User: The target is the 4Fe-4S Mo/W bis-MGD-type domain-containing protein from Candidatus Lokiarchaeota.

Target sequence: MDEKENKEVNEKEIICVVCPNSCRLKVSQDPDTKDITVEGNLCPRGKKYGISEYSNPVRMLITTMRVEKGKLPVIPVRSTEPIPKSLLLDAVKIVNDTHCSAPIKMGDVLIDNILNTKISVIASRDIDVKN

Starting minibinder: SYDVAEIERALDEMVEEAAKAKSSITIERTLTFPGGERIFMRLVYRPLKDGFKLTFTMEELPPQ

Predicted starting complex, target first:
């Protein structure tokens, strides 16, 4: 768990989509007990929805991909959005074993829709062709 | 979450350093962010007969 989230009360505003009321939820976690509190829900399902959204951690995927014919043998890459933490290890393995070919430009999409997340992996820098 | 740009810059520097190595090398960095968050980065590069093996890991450090 990210300790920054544990050192102070973190509060999120989430629009509940589980019922017609579209409640505006305030979701927070007690830094000592770790209990998650949901305010603004009109029904018990809104509370469950708020807890689920708060506790589903995501992380940016940042790793390397193999480069063929490039001035560097690997390229730093990143996901376009944070991905679920539970998928991170699998995603890293896929990216580490993927090959791309120089030339590469920063922002090039190197993997589309990784692990059915609708999130792409892009190049973090340029790499020119090796002679 | 951490500052992605600082992590990317550190990783880019580590990749550049590994690319210059003539033999196996392990490169380690610890990043500390303004909120007190710490992250450990390790890149291991091993030249092989017909290529190379490169492993990168990133780990959140416990509080001191």
């Amino acid at each position: 768990m990210d300790e920054k989230e544990n050192k102070e009360v973190n509060e999120k505003e989430i629009i509940c989509v589980v019922c017609p009321n579209s409640c505006r939820l305030k979701v927070s976690q007690d830094p000592d007990t770790k209990d998650i509190t949901v305010e603004g829900n009109l029904c018990p399902r809104g509370k469950k929805y708020g807890i689920s959204e708060y506790s589903n951690p995501v992380r940016m995927l940042i790793t390397t991909m193999r480069v063929e014919k490039g001035k560097l043998p690997v390229i730093p890459v990143r996901s376009t959005e944070p991905i679920p933490k539970s998928l991170l290890l699998d995603a890293v393995k896929i990216v580490n074993d993927t090959h791309c070919s120089a030339p590469i430009k920063m922002g090039d999409v190197l993997i589309d829709n990784i692990l059915n997340t609708k999130i792409s992996v892009i190049a973090s820098r340029d790499i020119d062709v090796k002679n | 979450s951490y500052d992605v740009a600082e992590i990317e810059r550190a990783l880019d520097e580590m990749v550049e350093e590994a690319a210059k190595a003539k033999s196996s090398i392990t490169i380690e960095r610890t990043l500390t962010f303004p909120g007190g968050e710490r992250i450990f980065m390790r890149l291991v590069y091993r030249p092989l007969k017909d290529g190379f093996k490169l492993t990168f890991t990133m780990e959140e450090l416990p509080p001191q």

Expert: Each structure and each effect on binding described here is a computed prediction, not a laboratory measurement.

User: The first step makes three mutations in the binder: D12N, Y45W and L54V. How does it compare with the start?

Expert: It comes out far ahead in the prediction and becomes the reference. On the binder's strand 2, Y45 has no steady target contact, whereas W45 lies against target P73 and V74, a nonpolar patch suited to its large ring. On strand 3, the shorter V54 keeps target V74 but gives up T64. On helix 1, N12 hydrogen-bonds to target R125 where D12 makes a salt bridge. Binder F56 also picks up target I62. The mutations arrive together, so this step cannot apportion the credit.

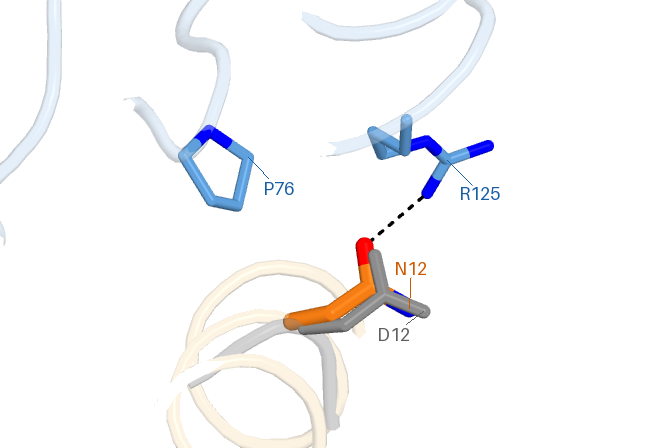
D12N beside target P76 and R125, with the old side chain in gray, the new one in orange and target residues in blue. In every panel, a dashed line is a polar contact in that particular model; the text follows the consensus of the predictions, so the two can differ.

User: What about E8A, N12H and Q64N together?

Expert: They are predicted to be very harmful. In the reference, binder E8 rests against target R78 and hydrogen-bonds to S124, binder N12 bonds to target R125, and the binder's terminal Q64 only grazes target P20. The variant has no reliable pose, so its contacts are unknown. The two helix mutations are the likelier causes, as they have more contacts to disturb.

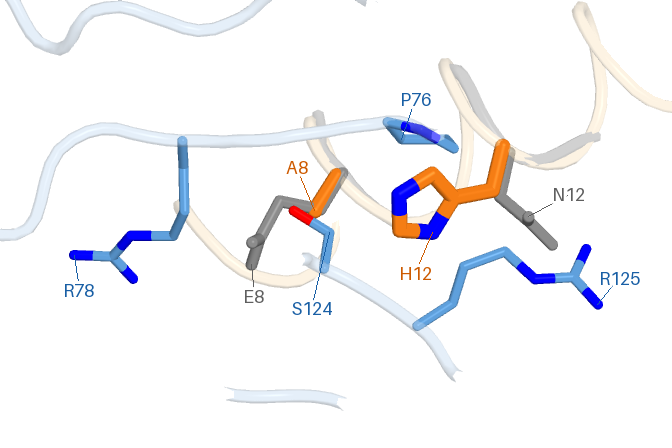
N12H and E8A with target P76, R78, S124 and R125.

User: And N12H alone?

Expert: That also falls far behind in the prediction, again with no dependable placement. Histidine can form hydrogen bonds, but its ring is bulkier than asparagine's amide and may not fit beside target R125. N12 stays.

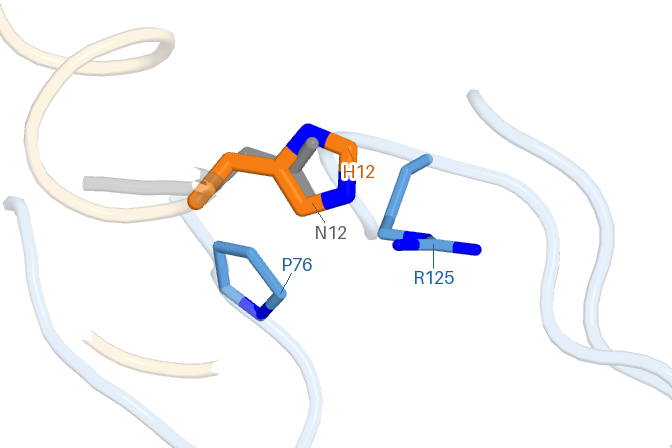
N12H near target P76 and R125.

User: What does F52L do on strand 3?

Expert: It is predicted to be harmful, so F52 remains. Both side chains touch target P73, and L52 adds a backbone hydrogen bond to target R66. These contacts do not explain the decline.

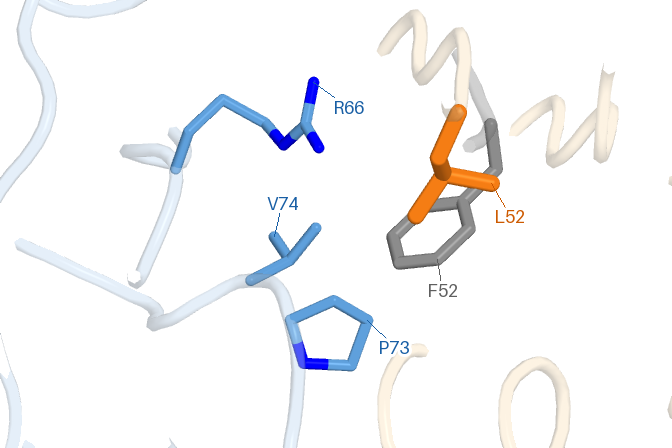
F52L with target R66, P73 and V74.

User: How does Y2S fare, near the binder's N terminus?

Expert: It is predicted to be harmless, with no gain to carry forward. Y2 only brushes target R59, and S2 has no lasting contact, which suggests that this loop position contributes little.

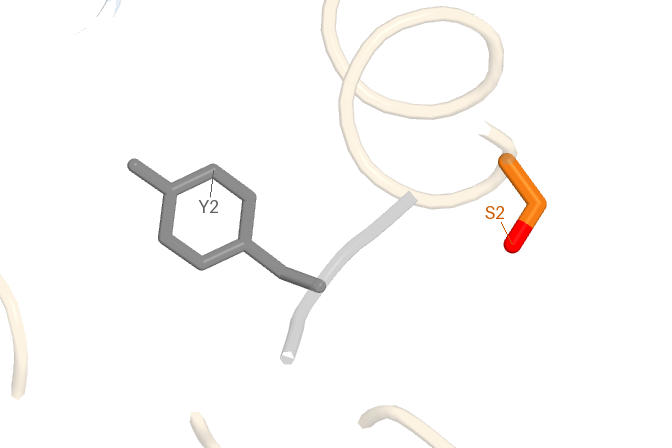
Y2S, with no target residue near enough to draw.

User: What happens with F56I?

Expert: The prediction puts it far behind the reference. F56, on strand 3, lies against target I62 and T63, while the variant cannot be placed with confidence. Isoleucine is hydrophobic too, so the site probably needs the reach or flat face of the ring.

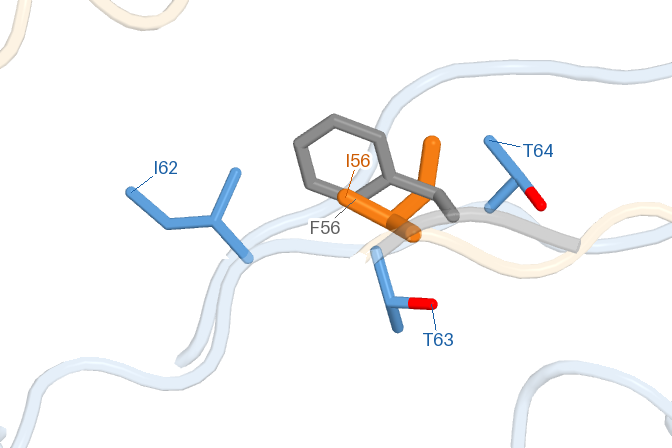
F56I with target I62, T63 and T64.

User: Back on helix 1, what about E8Q?

Expert: This mutation is predicted to be very harmful, and it leaves no trustworthy pose. Glutamine has about the length of glutamate and could in principle still hydrogen-bond to target S124, but it is neutral. The negative charge next to target R78 therefore seems to matter.

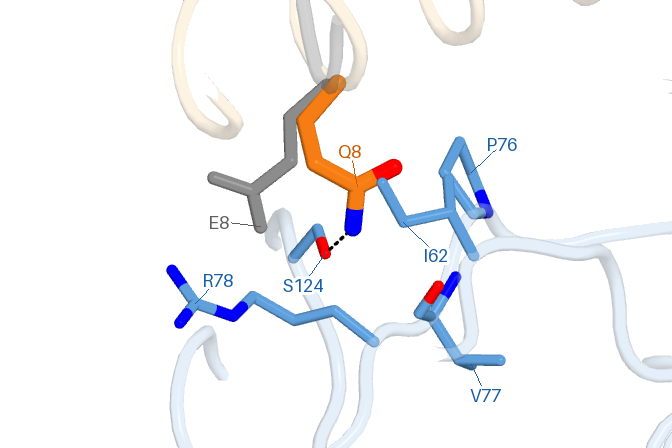
E8Q among target I62, P76, V77, R78 and S124.

User: And E8D?

Expert: It too comes out far behind in the prediction, without a settled pose. Aspartate keeps the charge but is one carbon shorter, perhaps too short to reach target R78 and S124. Together with E8Q, this suggests that binder position 8 needs both charge and length.

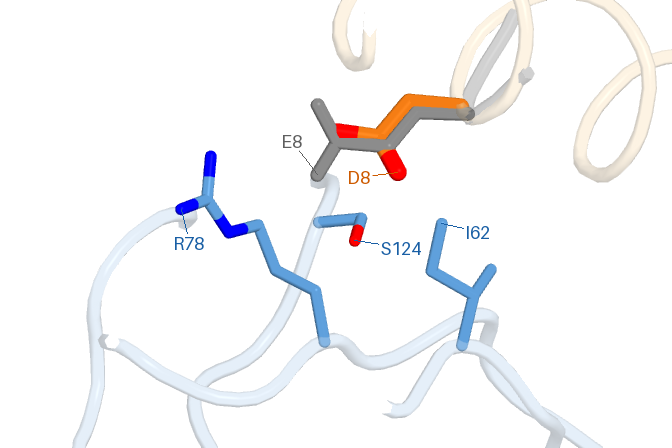
E8D with target I62, R78 and S124.

User: What does V15I do, further along that helix?

Expert: It is predicted to be helpful and joins the reference. Binder V15 touches target V74, and isoleucine keeps that contact while also reaching target P76. The extra carbon plausibly covers more of this nonpolar surface.

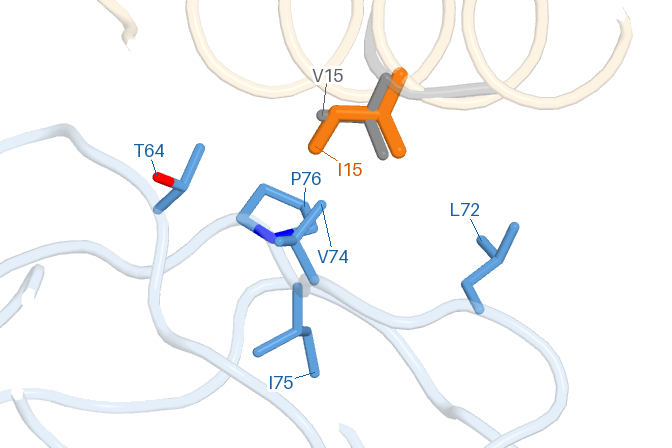
V15I with target T64, L72, V74, I75 and P76.

User: How about E37P, in a binder loop?

Expert: It comes out behind in the prediction and is dropped. E37 leans on target V18, whereas P37 only skims target V17. Proline's shorter reach or its restricted backbone could account for the loss.

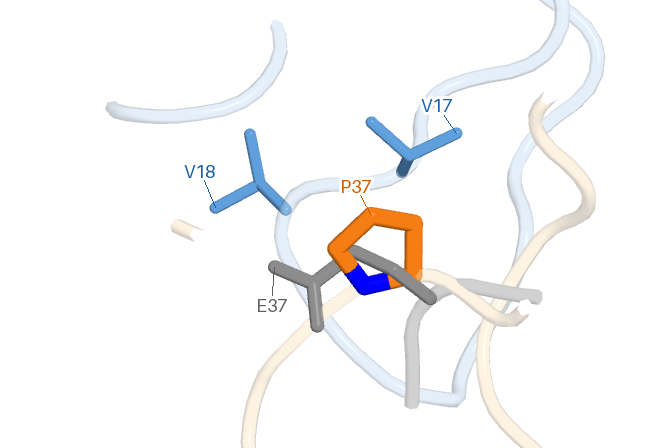
E37P beside target V17 and V18.

User: This step combines V4A, L11Y and N12F on helix 1. What is the result?

Expert: The combination is predicted to be very harmful. In the reference, binder V4 meets target M60 and R78, binder L11 sits against target T63, T64 and P76, and binder N12 touches target P76 while bonding to R125. No reliable pose emerges for the variant. Two aromatic rings may crowd this face of the helix, and phenylalanine cannot make the side-chain hydrogen bond, but no single mutation can be blamed.

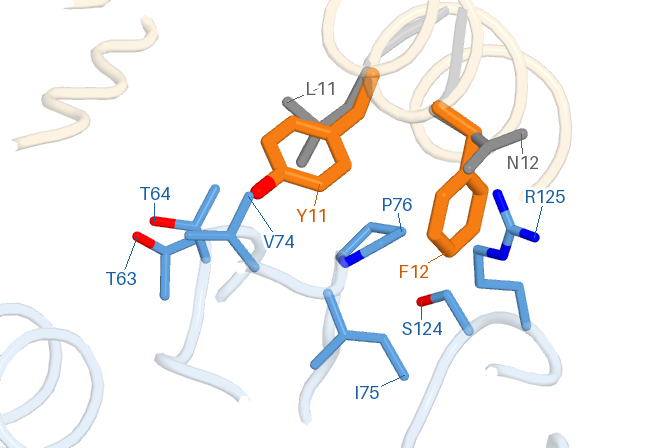
L11Y and N12F with target residues including T63, T64, P76 and R125.

User: What about F52S?

Expert: It comes out about level in the prediction and is not adopted. S52 keeps target P73, loses V74 and forms a backbone hydrogen bond to R66. Binder I15 also loses target V74, but binder V54 gains target T64, and binder F56 adds a backbone hydrogen bond to target T63. These gains and losses may cancel.

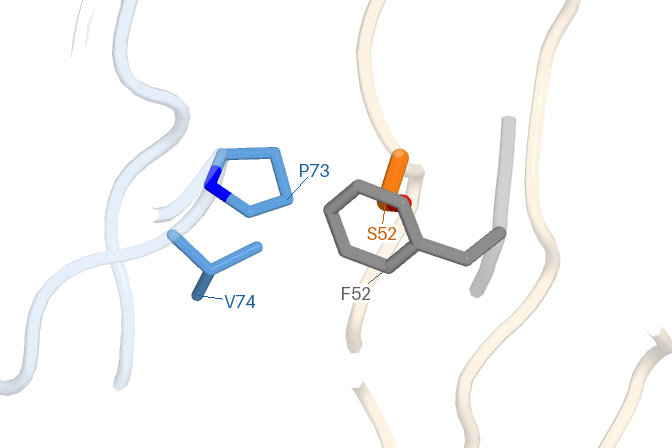
F52S beside target P73 and V74.

User: And F52L, now that the reference carries V15I?

Expert: Here it is predicted to be harmless, though the reference keeps F52. L52 holds target P73, loses V74 and bonds to R66 through the backbone, while binder V4 gains target I62. Since the same mutation falls behind in the earlier design, its effect appears to depend on the surrounding sequence.

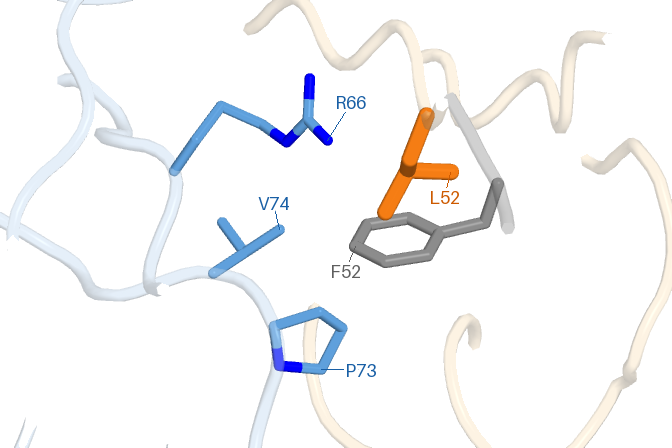
F52L near target R66, P73 and V74.

User: What do E8D, E16R and L61F do together?

Expert: They land far behind in the prediction, with no credible pose. E16R puts a positive charge where binder E16 forms a salt bridge with target R125, while binder L61, in a loop, hardly reaches target V17. E8D alone is very harmful in an earlier prediction and may suffice here, so the other two cannot be judged.

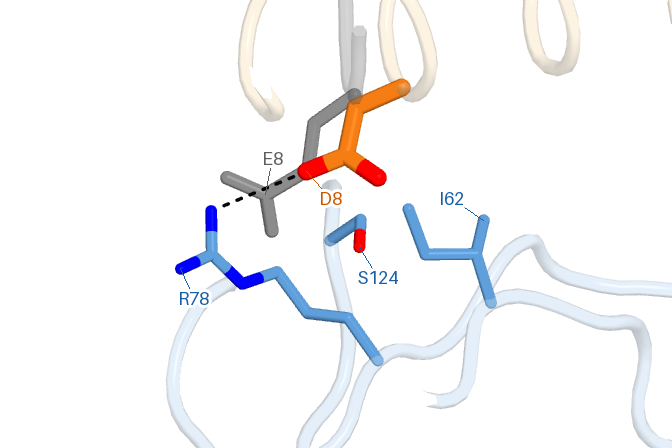
E8D beside target I62, R78 and S124.

User: How does the loop mutation G36A fare?

Expert: It comes out ahead in the prediction and becomes the reference. G36 only grazes target P20, whereas A36 rests on target V17 and makes a backbone-to-backbone hydrogen bond with it. Binder E37 also gains target V17, and binder P63 gains target I15. Alanine is less flexible than glycine and may steady the loop in a shape that pairs with the target's backbone.

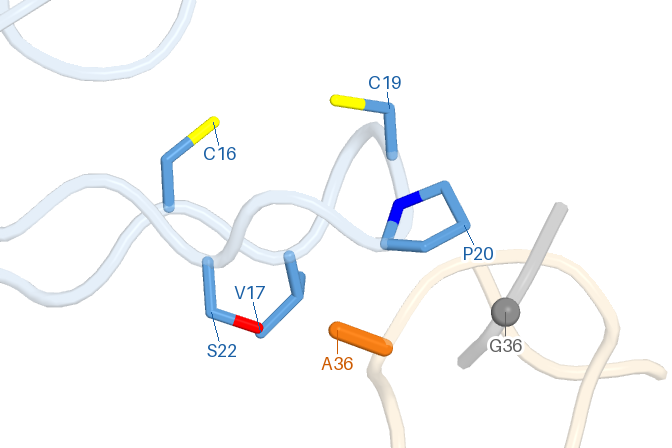
G36A with target C16, V17, C19, P20 and S22.

User: What about I7G, E8T and P34V?

Expert: This set is predicted to be harmful and is not kept. On helix 1, G7 retains only a faint contact with target I62, and T8 loses target R78 and the hydrogen bond to S124. In the loop, V34 reaches target V17, where P34 has no steady partner.

The pose also shifts. Binder L11 and I15 gain target I62 and L72 respectively, and binder E37 trades target V17 for a salt bridge with R59. Binder W45 loses target V74, and binder E60 no longer rests against target R59. The new contacts apparently fail to make up for the lost ones, though the mutations' effects cannot be separated.

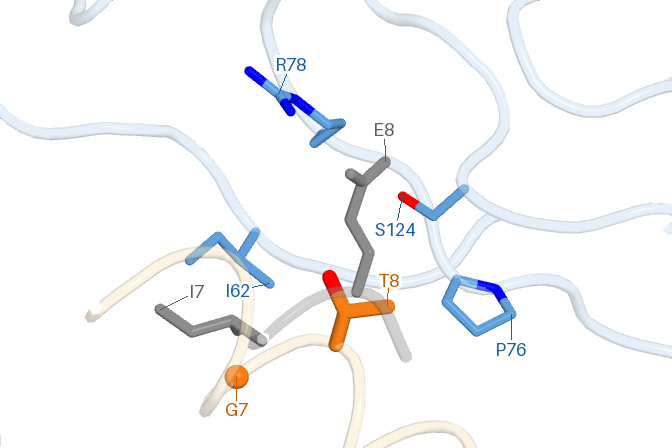
E8T and I7G with target I62, P76, R78 and S124.

User: What does N12D do, restoring the starting residue?

Expert: It falls behind in the prediction, so N12 stays. Both residues touch target P76, and D12 replaces the hydrogen bond to target R125 with a salt bridge. The contacts alone do not explain the result, though partly burying a charge may cost more than the pairing returns. It does suggest that D12N contributes to the first step's gain.

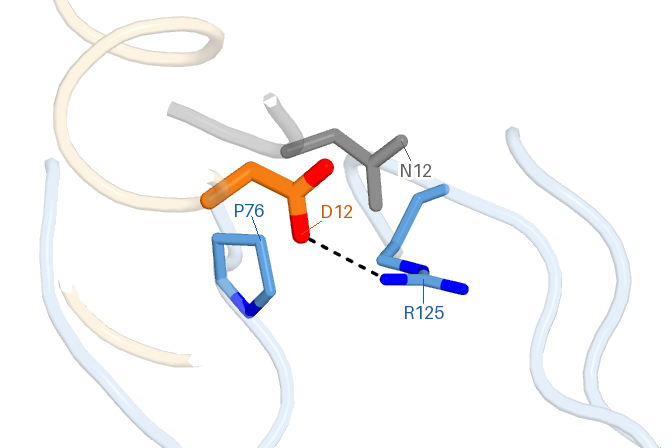
N12D beside target P76 and R125.

User: Which design is best overall?

Expert: The one carrying D12N, V15I, G36A, Y45W and L54V, which comes out far ahead of the start in the prediction and has a confidently modelled interface.

Final sequence: SYDVAEIERALNEMIEEAAKAKSSITIERTLTFPGAERIFMRLVWRPLKDGFKVTFTMEELPPQ

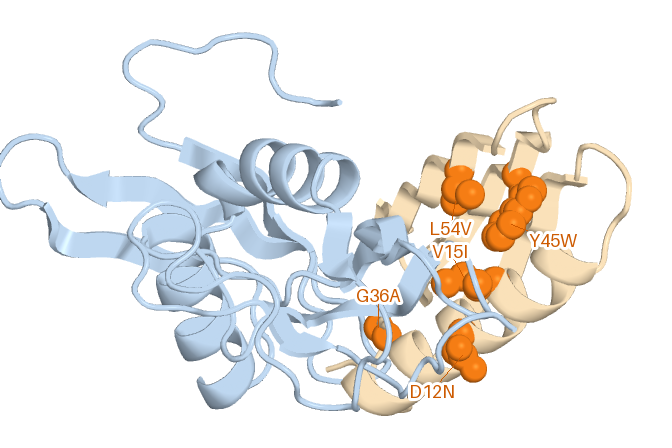
The whole final complex, with the target in pale blue, the binder in pale orange and side chains that differ from the start as orange spheres.

User: What does this target want from a binder?

Expert: The predictions favor a helix with nonpolar V4, I7, L11 and I15 covering target M60, I62, T63, T64, V74 and P76. Its polar positions do best with a long acidic side chain at 8, facing target R78 and S124, and a small neutral amide at 12, facing target R125. Binder E16 also pairs with that arginine, though it is never changed alone.

On the binder's strands, they favor aromatic F56 against target T63 and T64. W45 and V54 cover the patch around target V74, but are supported only as part of a combination. In the loop, they favor alanine at 36 and glutamate over proline at 37, both next to target V17. Binder position 2 tolerates serine, and 52 accepts serine or leucine once V15I is present.

The predictions argue most strongly against shortening or neutralizing binder E8, putting histidine at 12, or trading the ring of F56 for isoleucine. At these positions, even a chemically similar replacement can cost the modelled interface.